# Fitting a minibinder to a metallo-beta-lactamase domain

Start with a tryptophan. It sits in a loop of our target, a bacterial metallo-beta-lactamase domain-containing protein, with an arginine on one side and an aspartate on the other.

Here is the target: MKIEKIVNKIAQENTYLLSNSTSHLIIDPGSDSSALLERLKITDKTISAILLTHAHFDHIIGLNELRKHFPDVPIYLHSAEKEWMKNPKLNASFFFLGTAVTGPEADYFYEINQFYDIDAFKFQVLETPGHSIGGVSLLFKLENESFVFSGDALFKNAIGRWDLPTGNQAQLLKSIREQLFTLDENTQVFPGHGPKTSIGTEKQNNPFFQ

And here is our 71-residue starting minibinder: SMEDEFNEILGKLVKLSADDSKHNEILKDIDDFIEEYEDSDDPITKNGVRVMRKQKKQLKKARKQVRKKKQ

The two are predicted to dock like this:
């Protein structure tokens, strides 16, 4: 499995493109749709799903362009953020941009106690609310390694903001301790912003847990 | 450009840090942005300045809460 990162211009948001021999998963498509589309054309693989960690504007702003090119690709989201696709106050586009960002409705809502197998992409959905009420982290366990796409819950040497609508500091800290810091310490963390890190590194060094 | 500067500041704002020097850096970046662009007649630039004033207020509020938790 291959993981590619696109750092988008708006908010320096990270989109992740996962690839196996036949297919792609897209995680949190941001502002730079042309860069993502160019990579998709090169491989000519099918797109199995679009997975959202949460529905803030910078993680959903690429969805309309993707839906236009790939109308049948399902979009997954936590049900608590269903209405955020059409609500620029909740998705924070009004606060951060002064203009509305909207996206298409999600096609499926995550079932938290389920293991997913989508075209041989196997993952679990961990609830990690606190940056937003419906924030999730996507855990992929391979034979000899694990990665988690933490969205905006956990960053290298930082955590997500808790002061936006539906944000809650105590909830976010609890989510990280109980859902992320309990993972294997060698688990790589692919955050929604900034460089990758590991669970072990953040347990030892993250200033919000010292 | 204004848009590049705006987006760079926005990238910093999406994270909270316990390091007060990073908060001071972001606040300085916001102040510099506002000073440079506040007299513009361009509607997009005026919107950027208005957004940065809101961000400054919210960041100061969030920083105050982080400092209280540390004590």
């Amino acid at each position: 499995m291959k993981i590619e990162k696109i750092v988008n211009k708006i908010a320096q948001e990270n989109t992740y493109l996962l690839s196996n021999s036949t297919s792609h998963l897209i995680i949190d498509p941001g502002s730079d749709s042309s860069a993502l589309l160019e990579r998709l054309k090169i491989t000519d693989k099918t797109i199995s799903a679009i997975l959202l960690t949460h529905a803030h504007f910078d993680h959903i702003i690429g969805l309309n362009e993707l839906r236009k090119h790939f109308p049948d690709v399902p979009i997954y989201l936590h049900s608590a953020e269903k209405e955020w696709m059409k609500n620029p106050k909740l998705n924070a586009s009004f606060f951060f941009l002064g203009t509305a960002v909207t996206g298409p409705e999600a096609d499926y809502f995550y079932e938290i106690n389920q293991f997913y197998d989508i075209d041989a992409f196997k993952f679990q959905v961990l609830e990690t609310p606190g940056h937003s009420i419906g924030g999730v982290s996507l855990l992929f366990k391979l034979e000899n390694e694990s990665f988690v796409f933490s969205g905006d819950a956990l960053f290298k040497n930082a955590i997500g903001r808790w002061d936006l609508p539906t944000g809650n500091q105590a909830q976010l800290l609890k989510s990280i301790r109980e859902q992320l810091f309990t993972l294997d310490e060698n688990t790589q963390v692919f955050p929604g912003h900034g460089p990758k890190t590991s669970i072990g590194t953040e347990k030892q060094n993250n200033p919000f847990f010292q | 450009s204004m848009e590049d500067e705006f987006n760079e500041i926005l990238g910093k704002l999406v994270k909270l840090s316990a390091d007060d020097s990073k908060h001071n850096e972001i606040l300085k970046d916001i102040d510099d942005f506002i000073e440079e662009y506040e007299d513009s007649d361009d509607p997009i630039t005026k919107n950027g300045v208005r957004v940065m004033r809101k961000q400054k207020k919210q960041l100061k509020k969030a920083r105050k809460q982080v400092r209280k938790k540390k004590q």

That tryptophan is W162, and the binder meets it with L16, in a loop, and V66, in helix 3. Elsewhere, binder helices 1 and 3 lean against the target's F95, F96 and L97, while binder V14 and K15 touch target H193.

Every structure and every verdict on binding here comes from computation, with nothing measured. In each round we compare a variant with the best design so far, which we'll call the parent.

## 1. V51F and K69R

With V51F and K69R in place, predicted binding is far weaker than for the parent. Both mutations lie in helix 3. V51 rests against target F96 and L97; phenylalanine shifts to F95 and F96, and binder N47 and Q55 lose their hydrogen bonds to the target backbone. Meanwhile, position 69 leaves target Q169, its arginine lying near the positively charged R177. Crowding, repulsion or both could be responsible. We keep the starting design.

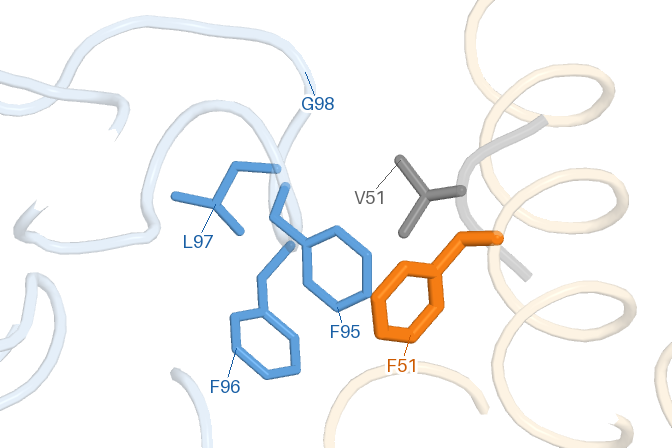
V51F, with the old side chain in gray, the new one in orange, and target F95, F96, L97 and G98 in blue. Only one of the repeated predictions is pictured each time, with dashes for its possible hydrogen bonds; the discussion ignores those that don't recur across predictions.

## 2. N7Y

Per the model, N7Y probably does not alter affinity for the target. The asparagine in helix 1 touches target K9, and tyrosine reaches I10 as well. That extra contact apparently buys little, so N7 stays.

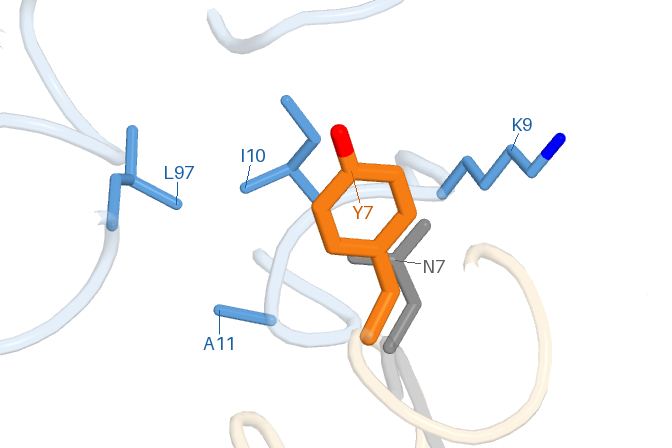
N7Y beside target K9, I10, A11 and L97.

## 3. V14D

Checked in silico, V14D looks like a major downgrade. This helix 1 valine lies against target H193. Aspartate keeps the contact and even adds a hydrogen bond, but it brings a negative charge close to target D58 and D152. Repulsion, plus the cost of stripping water from a carboxylate, probably outweighs that bond. The parent stands.

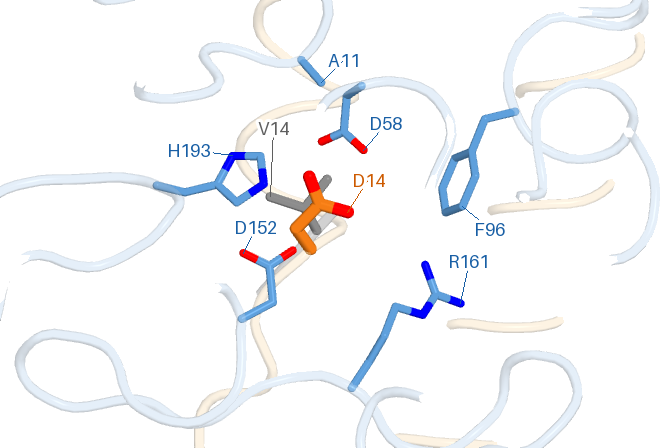
V14D among target residues including D58, D152 and H193.

## 4. K69M

For this binder, K69M is predicted to help binding. Near the end of helix 3, lysine touches only target Q169, whereas methionine also reaches W162, L173 and F208. A flexible, uncharged chain plausibly suits those hydrophobic neighbors, though the benefit could come from removing the charge as much as from new packing. We carry K69M forward.

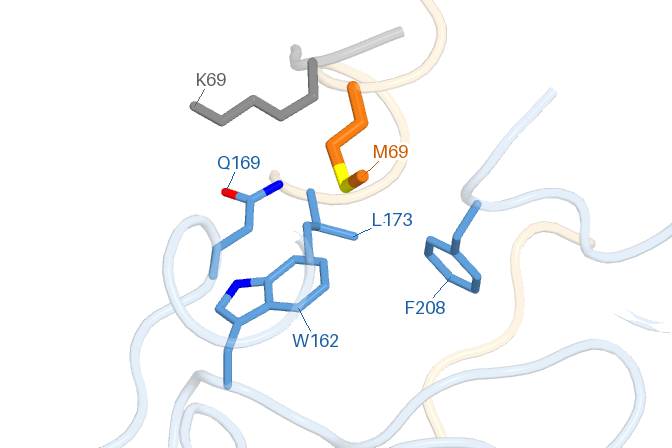
K69M with target W162, Q169, L173 and F208.

## 5. V14M and K15I

The modelled interaction between the target and the V14M, K15I variant benefits. Where valine meets only target H193, methionine extends to A11, F57 and F96 too. Next door in the binder's loop, isoleucine keeps lysine's contacts with target F155 and H193 but lets go of A158. Better filling of a hydrophobic patch is a reasonable explanation, although we cannot divide the credit. Both mutations join the parent.

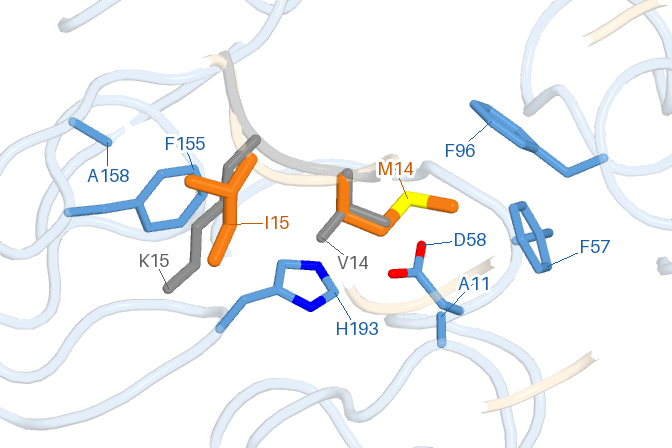
V14M and K15I among target residues including F57, F96, F155 and H193.

## 6. V66I

Let's talk about V66I. It leaves predicted binding about where it was. Valine and isoleucine both sit against target W162 and F208 from helix 3, so the extra carbon finds no new partner. We keep V66.

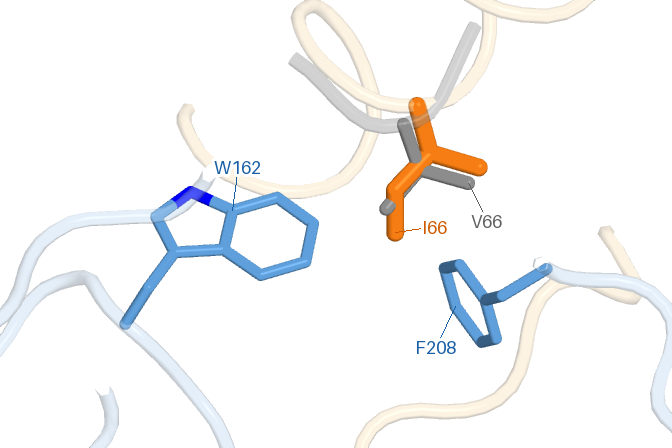
V66I next to target W162 and F208.

## 7. Q65K

With Q65K in place, computed binding is about the same as for the parent. The helix 3 glutamine makes a hydrogen bond to target W162, while lysine merely grazes that residue. The bond seems to be worth little, perhaps because water can replace it. Q65 stays.

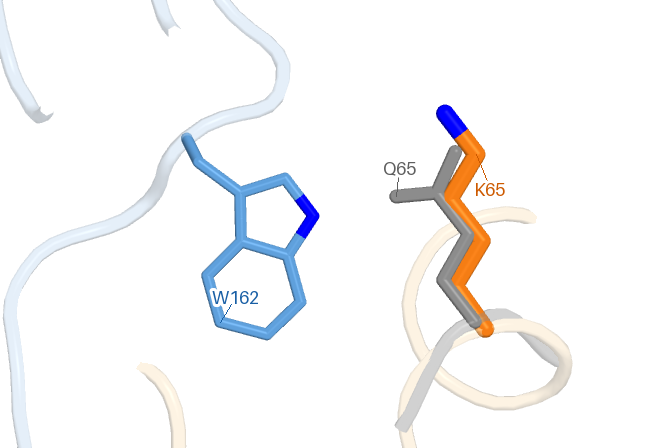
Q65K beside target W162.

## 8. A18L and Q58A

Per the model, A18L with Q58A probably leaves affinity unchanged. In the binder's loop, leucine touches target P207 and F208 just as alanine does. In helix 3, trimming Q58 removes its hydrogen bonds to target D163 but preserves contact with F95. Either those bonds contribute little or the two mutations offset each other. Neither is kept.

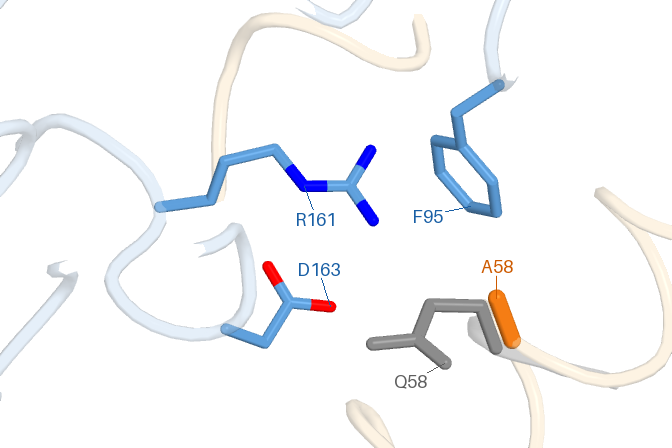
Q58A with target F95, R161 and D163.

## 9. M14V and M69E

Checked in silico, the pairing of M14V and M69E looks like a downgrade. Valine at 14 holds on to target F96 and H193 but loses A11 and F57. Glutamate at 69 gives up target W162, Q169 and F208 and finds no lasting partner. Lost hydrophobic contact could explain the drop, but neither mutation is isolated here. Both methionines remain.

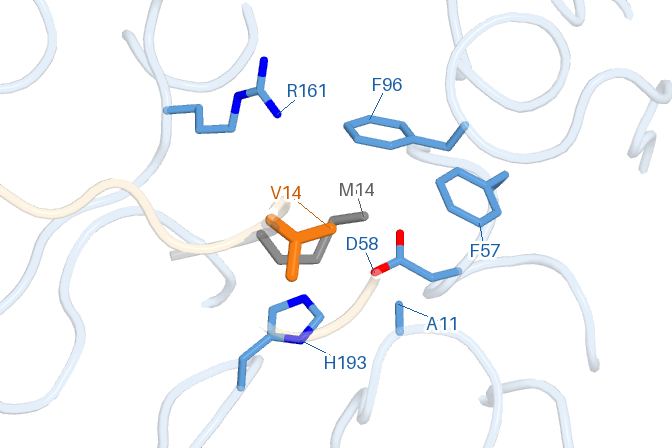
M14V among target residues including A11, F57, F96 and H193.

## 10. R53K and Q58E

For this binder, R53K with Q58E is predicted to be binding-neutral. Position 53, in helix 3, has no consistent contact with the target either way. Glutamate at 58 still touches target F95 but loses the hydrogen bonds to D163. Once again those bonds look dispensable, and the parent is unchanged.

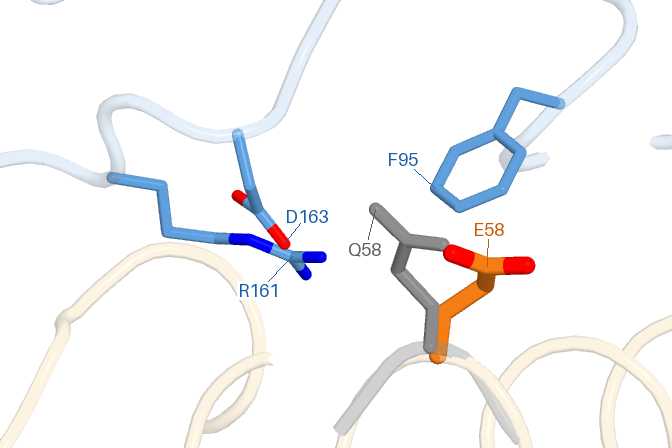
Q58E near target F95, R161 and D163.

## 11. A62L

The computed interaction between the target and the A62L variant benefits. From helix 3, alanine scarcely reaches target D163. Leucine lies across R161, W162 and D163, our tryptophan and both its neighbors. It probably fills empty space, and remember that even charged residues offer carbon atoms for a nonpolar side chain to rest on. A62L enters the parent.

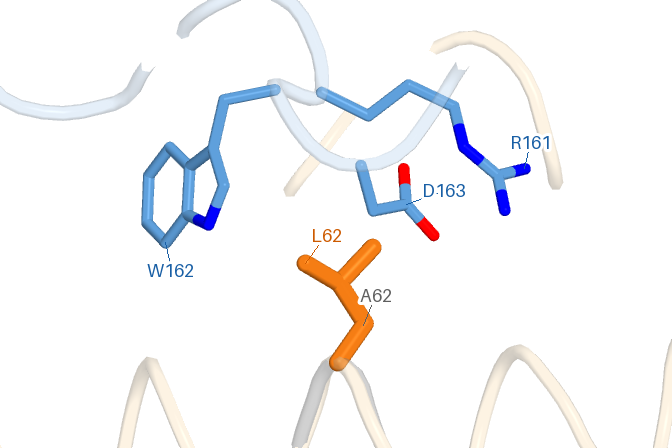
A62L with target R161, W162 and D163.

## 12. L10Y

Let's talk about L10Y. It hurts predicted binding. In helix 1, leucine contacts both target A11 and F96. Tyrosine stays with F96 and forms a hydrogen bond to its backbone, but loses A11. The likely lesson is that a branched aliphatic chain fits here better than a long, flat ring, even one offering a hydrogen bond. We keep L10.

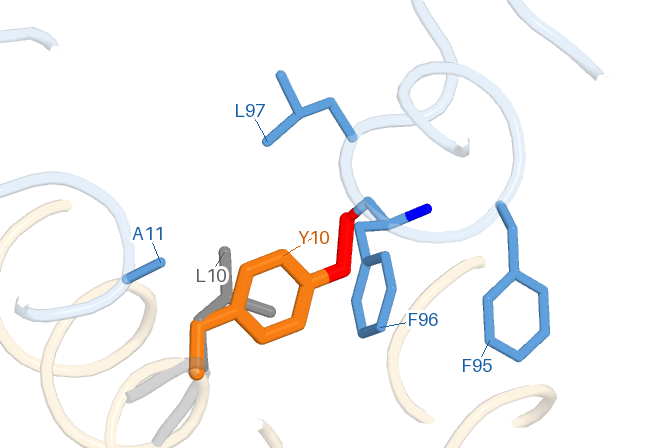
L10Y beside target A11, F95, F96 and L97.

## 13. M69I

With M69I in place, binding is expected to be about the same as for the parent. Methionine touches target W162, Q169 and F208, and the shorter isoleucine retains only W162. So methionine's full reach seems unnecessary, though it stays in the parent.

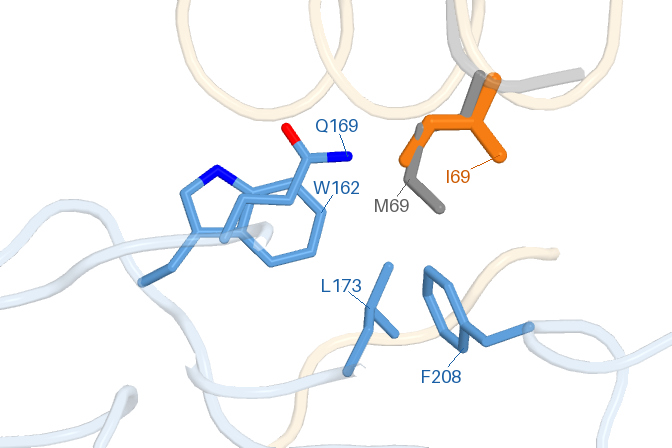
M69I with target W162, Q169, L173 and F208.

## 14. M69S

Per the model, M69S probably does not alter affinity. Serine loses target W162 and F208 and only brushes Q169, so the contacts alone don't explain the tie. Think back to round 4: the gain there may have come mainly from removing lysine's positive charge, although the parent has changed since then. M69 is retained.

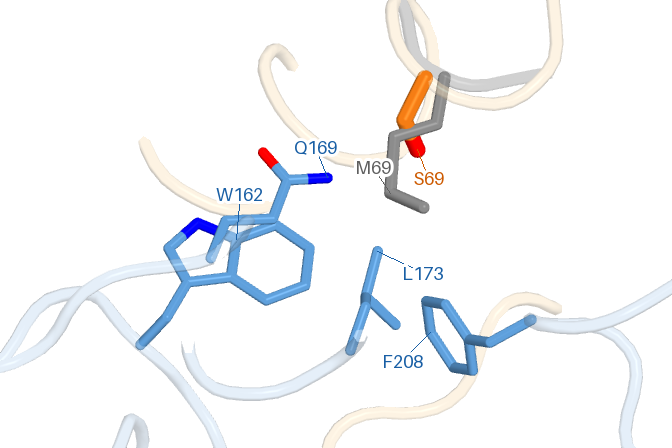
M69S near target W162, Q169, L173 and F208.

## 15. F6L

Checked in silico, F6L looks like a wash. This helix 1 phenylalanine only skims target F96 and L97, and leucine makes no persistent contact. Binder N7 gains a hydrogen bond to the backbone of target A11, and binder V51 picks up target L97, without a net benefit. Position 6 appears peripheral, and F6 stays.

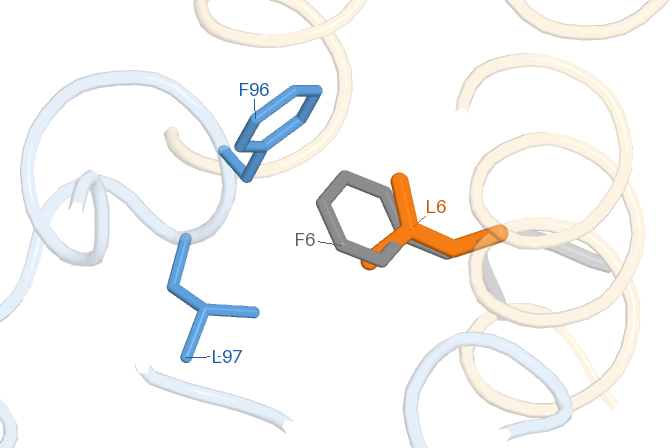
F6L beside target F96 and L97.

## 16. Q55L and L62Y

For this binder, Q55L with L62Y is computed to be binding-neutral. Leucine at 55, in helix 3, keeps contact with target F95 and F96 but cannot make glutamine's hydrogen bond to the F95 backbone. Tyrosine at 62 covers target R161, W162 and D163, as leucine does. Elsewhere, binder L16 loses its backbone hydrogen bond to target I159 and its contact with W162, while binder K54 gains target F95. Gains and losses may cancel, and we keep neither mutation.

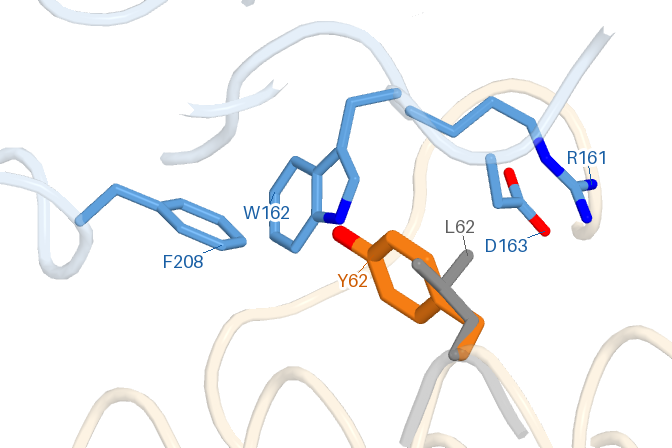
L62Y with target R161, W162, D163 and F208.

## 17. Q55H

The predicted interaction between the target and the Q55H variant is essentially unaffected. Like glutamine, histidine lies against target F95 and F96 and bonds to the F95 backbone, and it adds a hydrogen bond to the F96 backbone. The two seem to do much the same job, so Q55 remains.

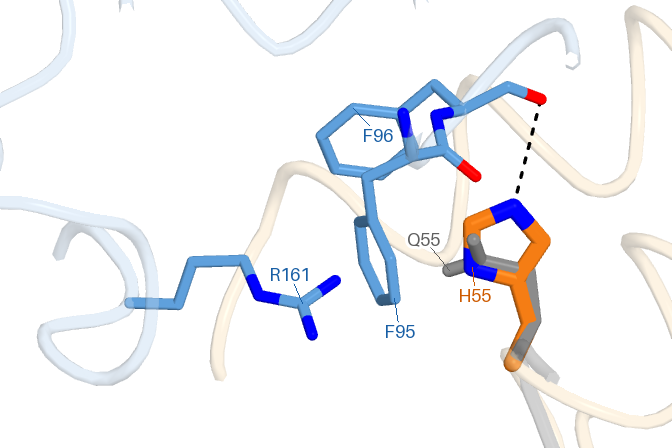
Q55H near target F95, F96 and R161.

## 18. A18L

Let's talk about A18L on its own. It makes no real difference to predicted binding. Alanine and leucine both touch target P207 and F208, and the added bulk reaches nothing new. This suggests that A18L was not masking a loss from Q58A in round 8, though that was an earlier parent. We keep A18.

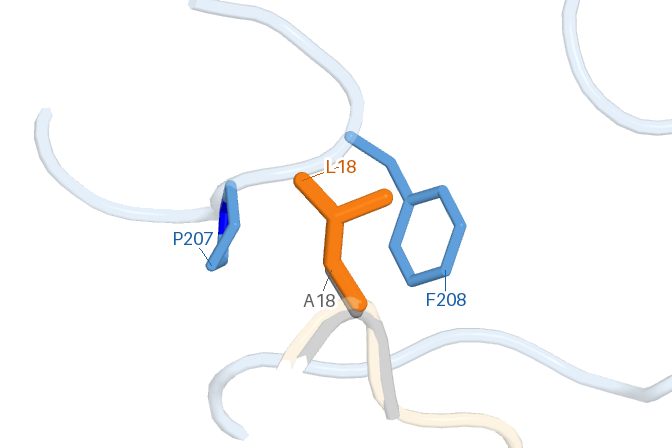
A18L beside target P207 and F208.

## What this target wants from a binder

The best design of the series comes from round 11. It carries V14M, K15I, A62L and K69M, and it is predicted to bind far better than the start, with a confidently modelled interface.

Here is its sequence: SMEDEFNEILGKLMILSADDSKHNEILKDIDDFIEEYEDSDDPITKNGVRVMRKQKKQLKKLRKQVRKMKQ

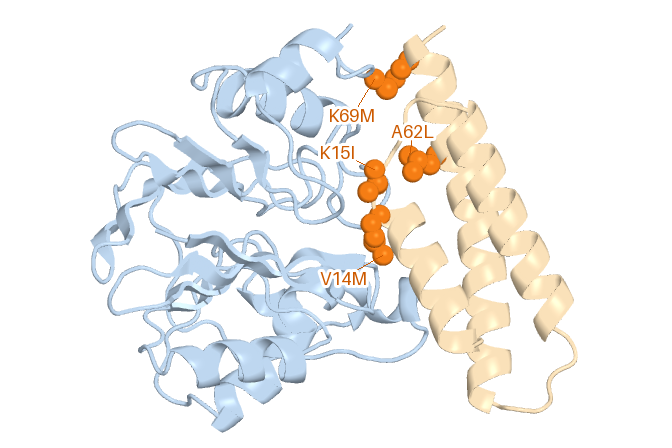
The whole final complex, with the target in pale blue, the binder in pale orange, and side chains that differ from the start as orange spheres.

The predictions favor well-fitted nonpolar side chains in two places. Around target A11, F57, F96, F155 and H193, they favor leucine at binder position 10, with methionine at 14 and isoleucine at 15 as a pair. On the target's W162 loop, they favor something larger than alanine at binder position 62, with leucine the best supported. Binder L16 and V66 also meet that tryptophan, though L16 is never varied.

At binder position 69, being uncharged seems to matter more than size, since methionine, isoleucine and serine fare alike. Positions 6, 7, 18, 55, 58 and 65 tolerate the substitutions tried, and gaining or losing a side-chain hydrogen bond is a poor guide to predicted binding.

What should we avoid? The predictions argue against aspartate at binder position 14, close to target D58 and D152, against tyrosine at binder position 10, and against combining phenylalanine at 51 with arginine at 69.